The target was thioredoxin from a Thermoproteota archaeon.

Target sequence: MVGELEDEELERILEKKYKEILKEFEKAKLKYGKPIVLNSNNFDEYIHKAKFAIIDFWAEWCMPCKIIAPIIEELAREYPDVLFGKVNVDENPDLAERFYVSAIPTLIIFKNGEYRDRIVGVIPKIKLQKLINSYRRI

Starting nanobody, numbered sequentially along the chain: QVQLQESGGGLVQPGGSLRLSCAASGSDFSKYAFGWYRQPPGKQREWVATISSGGNTNYADSVKGRFAISRDNAKNTVYLQMNDLKPEDTAVYYCNASRGPYQSWGQGTQVTVSS

Predicted complex (target, then binder):
């Protein structure tokens, strides 16, 4: 009996496990895992829903922005529960004006939908990681 | 820097309408984005609608098609027109203004939708 299960009991155990796995998949679908393109039409909904967000304000002509982009992609994979948003300032001048973005790249940090901090210019990955870890624990 | 005062809340029957007003005082009204948020009884505050400095509007799915946010830069006032009200819309409604690191909140106005 121990070590062997009835066919009905085994099916029940497997069904329970299957439901648990599906529940974890549905939870994972609510996580990001990659940078999200934001614009004036979706910005506020995404920011309000995210418990923690880092928003990269950038433009095609901005060479330092190209240094930050791969760092943001790496961190988005490492922190799938963090919203890493990208806002193109040429396509979204109202968002850039709203947040006083006069130099790029600028990273703006939101927690629970509220503005918390900003970083102007290029930042090393490890410094940004430390900031993420600090803000998430609080 | 703006100061905000909401008004227009009250008791209304399901299917009814209310218009909320948010009077802003201070400088640079036209440069702020404004939003409406609400806190239902026993729940966390949730986003309802936002209007940008340029007049672009966005809405939460739960109110889309029933609520309309607008602004009047000449009167320094933001409005929330609420139509087809439901018991689920019962909440304290807060106005928010944001511009860069500057955020301001009003003190709220109660909306109660009940038979």
């Amino acid at each position: 009996m121990v070590g062997e299960l009835e066919d009905e009991e085994l099916e029940r155990i497997l069904e329970k496990k299957y439901k648990e796995i599906l529940k974890e998949f549905e939870k994972a679908k609510l996580k990001y895992g990659k940078p999200i393109v934001l614009n004036s039409n979706n910005f506020d909904e995404y920011i309000h829903k995210a418990k923690f967000a880092i928003i990269d304000f950038w433009a095609e002509w901005c060479m330092p922005c190209k240094i930050i982009a791969p760092i943001i992609e790496e961190l988005a994979r490492e922190y799938p529960d963090v919203l890493f948003g990208k806002v193109n300032v040429d396509e979204n001048p109202d968002l850039a004006e709203r947040f006083y973005v006069s130099a790029i790249p600028t990273l703006i940090i939101f927690k629970n939908g509220e503005y918390r901090d900003r970083i102007v210019g290029v930042i090393p990955k490890i410094k940004l990681q430390k900031l993420i870890n600090s803000y998430r624990r609080i | 820097q703006v100061q905000l005062q909401e008004s227009g809340g009250g008791l209304v029957q399901p299917g009814g309408s209310l218009r909320l007003s948010c009077a802003a005082s201070g400088s640079d009204f036209s440069k702020y984005a404004f939003g409406w948020y609400r806190q239902p009884p026993g729940k966390q505050r949730e986003w309802v609608a936002t209007i940008s400095s340029g007049g672009n509007t966005n809405y939460a799915d739960s109110v889309k098609g029933r609520f309309a946010i607008s602004r009047d830069n000449a009167k320094n006032t933001v409005y929330l027109q609420m139509n087809d009200l439901k018991p689920e819309d019962t909440a304290v409604y807060y106005c928010n203004a944001s511009r860069g690191p500057y955020q301001s909140w009003g003190q709220g106005t109660q909306v109660t939708v009940s038979s």

Every structure and outcome described here was computed, and none rests on a measured affinity.

The first design mutated the starting nanobody from N to L at position 58 in CDR2 and G to L at position 100 in CDR3, and the predicted effect was weaker binding. N58 had hydrogen-bonded to the backbone of target S40 and packed on N41, while G100 had made a backbone-to-backbone hydrogen bond with target R98. Leucine's side chain cannot hydrogen-bond, and it restricts the backbone more than glycine. Either could have mattered, but the variant had no reliable pose to inspect. The starting nanobody remained the template, the best design so far.

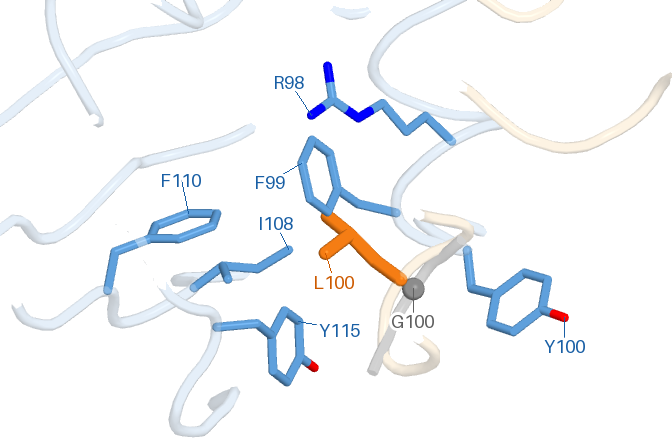
G to L at position 100, laid onto the earlier pose near target R98, F99 and Y100, with the old side chain gray, the new one orange and target residues blue. Each close-up shows one of several predicted models, with close polar atoms joined by dashes; a bond that most other predictions lack is treated as absent in the text.

For N to G at position 58 alone, the predicted verdict was an improved binder. G58 gave up the contacts with target S40 and N41 and only brushed E45. Elsewhere, binder S98 lost its hydrogen bond to target R98, but the framework charges found partners. Binder D61 traded an unfavorable approach to target E45 for a salt bridge with K49, and binder K64 bridged to E45, though it also neared the like-charged K49. Removing the side chain may have let the framework settle against this helix. This became the template.

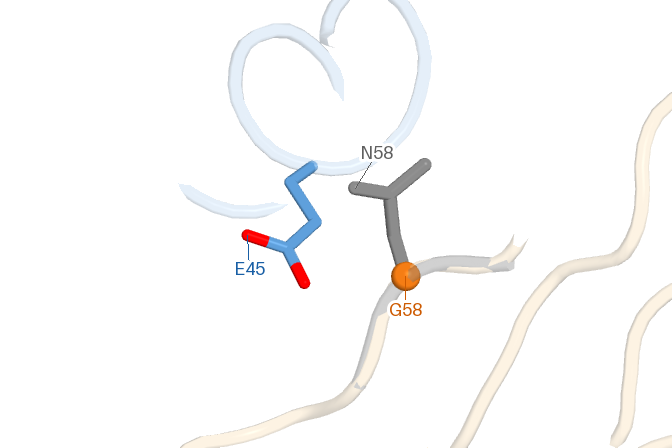
N to G at position 58 beside target E45, with the old binder laid onto the new pose.

With A to Q at position 33 in CDR1 and N to V at position 56 in CDR2, the predicted binding outlook was strongly negative. In the template, A33 grazed target R98 and N56 hydrogen-bonded to the backbone of target S40. Glutamine may have been too long for its space, and valine has no polar group to offer. No dependable pose emerged to test either idea, and both were dropped.

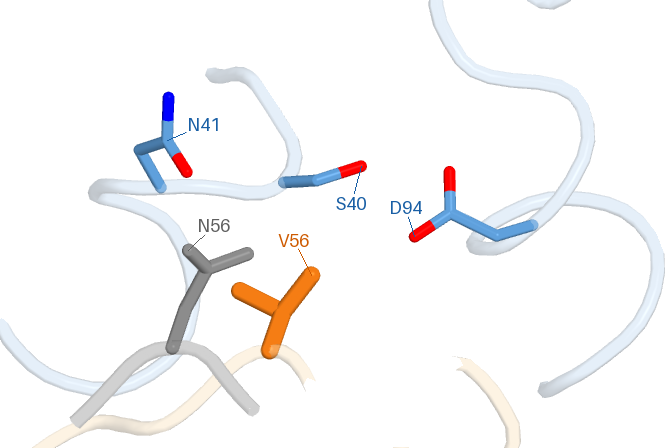
N to V at position 56, with target S40, N41 and D94.

After A to K at position 33, S to D at position 98 and R to T at position 99, the modelled grip loosened sharply. Binder A33 and S98 had both lightly touched target R98, while binder R99 in CDR3 had packed on and hydrogen-bonded to target Y100. Lysine could repel the target's arginine, and threonine has little reach toward the tyrosine. The pose was too uncertain to assign blame, and the template stood.

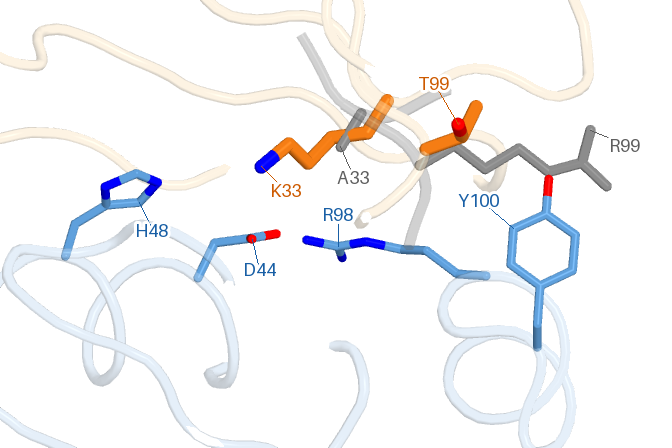
R to T at position 99 and A to K at position 33, with target D44, H48, R98 and Y100.

The computed verdict on S to T at position 52, T to V at position 57 and G to S at position 100 was greatly reduced binding. In CDR2, S52 had skimmed target D44 and R98, and T57 had skimmed E45. Even a small side chain at 100 might have disturbed the backbone bond to target R98, but with no trustworthy pose that remained a guess. None was kept.

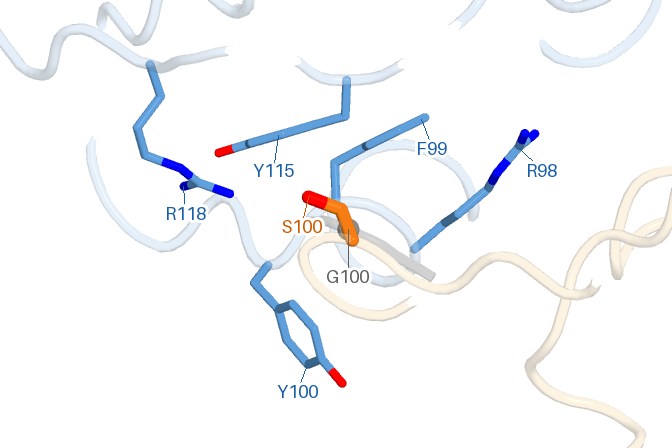
G to S at position 100, laid onto the earlier pose near target R98, F99 and Y100.

The expected effect of S to H at position 52, N to L at position 56 and P to M at position 101 was much weaker binding. Binder P101 had packed against target Y100 and Y115, and methionine lacks the ring that may have held CDR3 in shape there. Histidine also added bulk near target D44 and R98, and leucine removed a polar group near S40. The variant could not be placed confidently and was discarded.

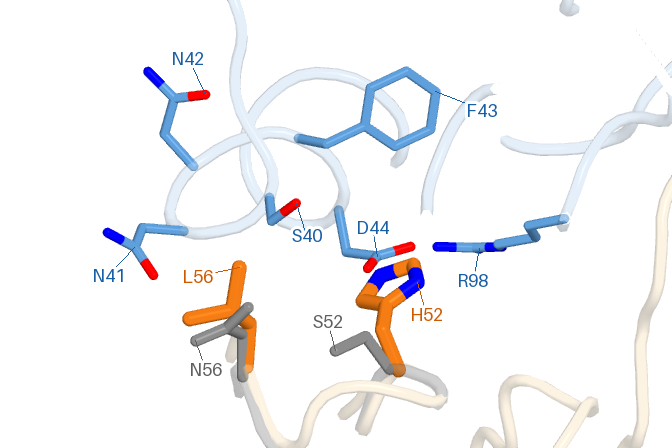
N to L at position 56 and S to H at position 52, laid onto the earlier pose near target S40, N41, D44 and R98.

For N to Q at position 56 with R to H at position 99, the prediction was a badly impaired binder. Glutamine kept the amide that had met target S40 but lengthened it, and histidine offered target Y100 a shorter, mostly uncharged side chain. Similar chemistry need not preserve geometry, although the uncertain pose hid which contact suffered. The template was unchanged.

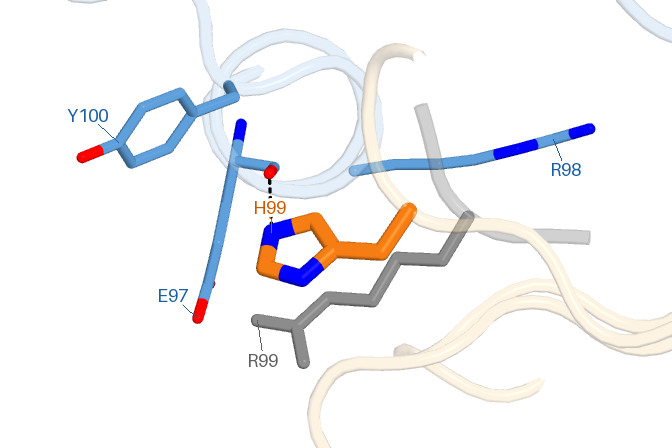
R to H at position 99, with target E97, R98 and Y100.

With N to K at position 56, G to Q at position 58 and R to K at position 99, the computed outlook was very poor. Glutamine restored bulk near target E45, where removing it had helped, and K56 put a charge by the S40 loop. K99 kept arginine's charge but lacked the flat guanidinium group that suits a ring like target Y100. No credible pose separated these effects, and all were dropped.

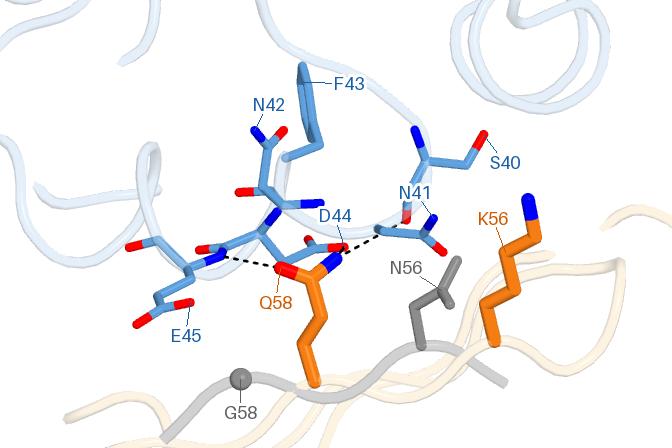
G to Q at position 58 and N to K at position 56, with target S40, N41, D44 and E45.

After S to N at position 98 and G to K at position 100, the predicted grip was far looser, again without a settled pose. Both positions had contacted target R98, S98 faintly and G100 through its backbone. Leucine, serine and now lysine at 100 had all appeared in poorer designs, suggesting a need for glycine, though none was tested alone. The template stayed.

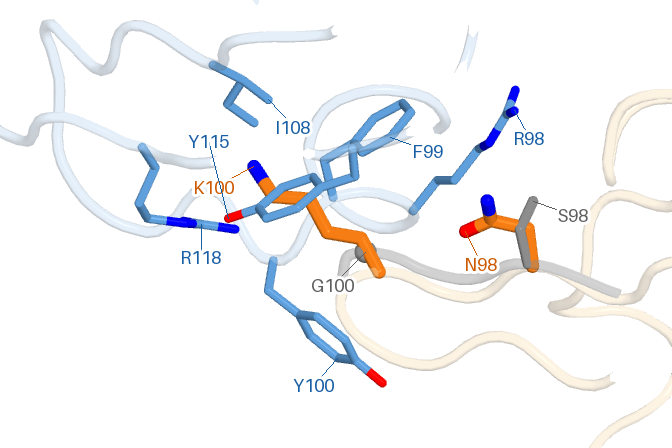
G to K at position 100 and S to N at position 98, laid onto the earlier pose near target R98, F99 and Y100.

The modelled verdict on S to I at position 52 and N to T at position 56 was much reduced binding. Isoleucine put a branched hydrophobic group near the charged target D44 and R98, and threonine shortened the reach toward S40. Like threonine and histidine before it, isoleucine may have crowded position 52, but the pose was unresolved. Neither mutation was retained.

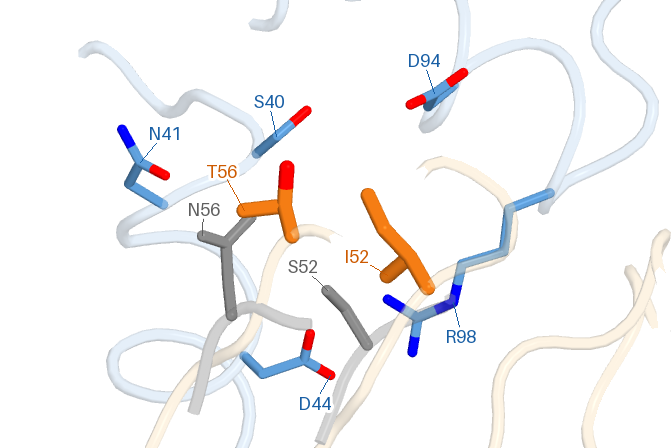
N to T at position 56 and S to I at position 52, with target S40, N41, D44 and R98.

The predicted effect of Y to L at position 59 in CDR2 and S to T at position 98 was weaker binding. Binder Y59 had made a backbone hydrogen bond to target E45, whereas L59 only grazed that residue. T98 touched target R98 as lightly as serine had. The tyrosine may therefore have helped position its own backbone, though its mutation was not isolated. The template was kept.

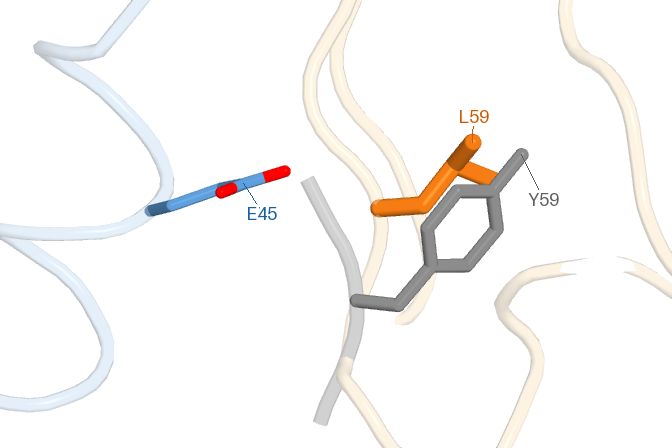
Y to L at position 59, with target E45.

For T to S at position 50 in CDR2, the predicted verdict was an impaired binder. T50 had packed on target D44 and hydrogen-bonded to H48, and S50 kept only the packing. Both carry a hydroxyl, so threonine's methyl group probably helped it fit and orient against this helix. Threonine stayed.

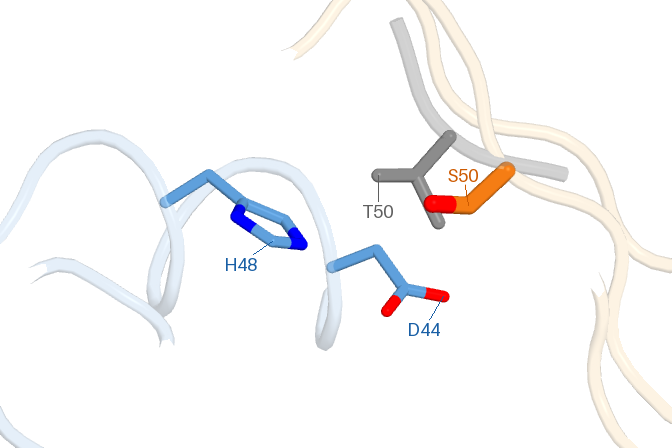
T to S at position 50, with target D44 and H48.

With T to L at position 50 and R to Y at position 99, the predicted outlook was strongly negative. Leucine removed the hydroxyl near target H48 and added bulk against D44, while tyrosine replaced the flexible, charged partner of target Y100. No convincing pose was found, as with every earlier replacement of R99, and both mutations were rejected.

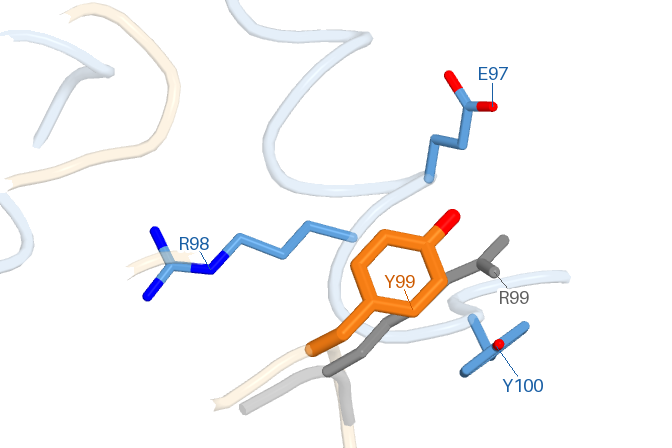
R to Y at position 99, with target E97, R98 and Y100.

After N to Y at position 56 and Q to S at position 103 in CDR3, the modelled grip tightened greatly. Y56 exchanged the hydrogen bond to target S40 for packing on both S40 and N41. S103 lost glutamine's faint contact with target E114 and Y115, and binder K64 no longer sat close to target K49. The old bond at 56 was evidently dispensable, and a broad ring may have covered this loop better than the earlier substitutes, although the gain belonged to the pair. This became the template.

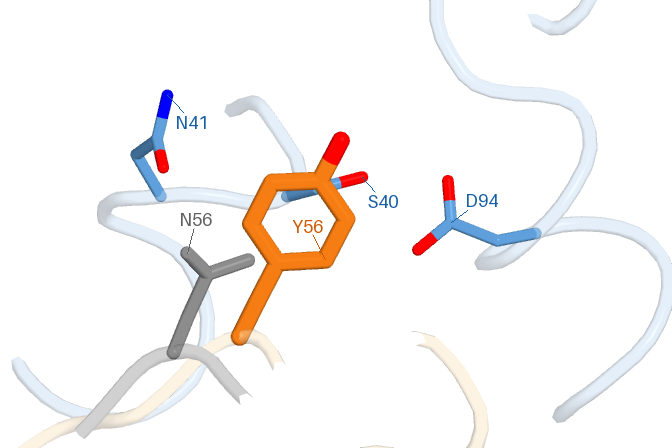
N to Y at position 56, with target S40, N41 and D94.

The computed verdict on F to V at position 34 in CDR1, G to R at position 54 in CDR2 and S to T at position 98 was improved binding. Positions 34 and 98 had no stable target contact before or after. R54 reached the target where glycine had not, packing on D94 and forming a salt bridge with E97, while binder K31 lost its own bridge to E97. Arginine's length and charge plausibly suited this acidic patch, but it was not tested alone. All three mutations were kept.

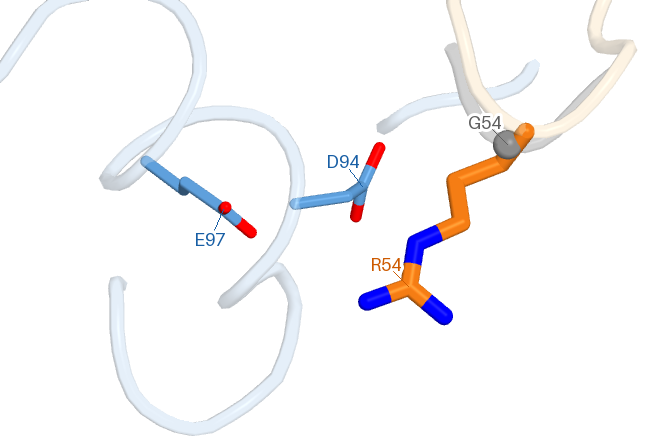
G to R at position 54, with target D94 and E97.

That design was the best overall. It carried V34, R54, Y56, G58, T98 and S103, had a confidently modelled interface, and was predicted to bind far better than the start.

Final sequence: QVQLQESGGGLVQPGGSLRLSCAASGSDFSKYAVGWYRQPPGKQREWVATISSRGYTGYADSVKGRFAISRDNAKNTVYLQMNDLKPEDTAVYYCNATRGPYSSWGQGTQVTVSS

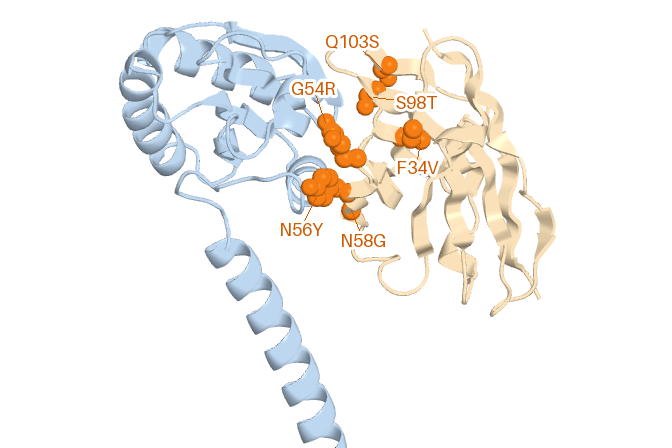
The final complex, with the target pale blue, the binder pale orange and side chains that differ from the start as orange spheres.

The predictions favored a binder that covered the target's D44 to K49 helix, with Y37, W47 and T50 providing packing, the Y59 backbone bonding to E45, and D61 and K64 supplying complementary charges. They favored glycine at 58 and, with less direct evidence, an aromatic ring at 56 over target S40 and N41 and a long positive side chain at 54 beside target D94 and E97. In CDR3, they favored keeping R99 and Y102 against target Y100, G100 against target R98, and P101 against target Y115.

The clearest mutation to avoid was trimming binder T50 to serine. Larger side chains at 33 and 52, and replacements at 59 or 99 to 101, also accompanied weaker predicted binding, but always alongside other mutations, so those cautions were less certain.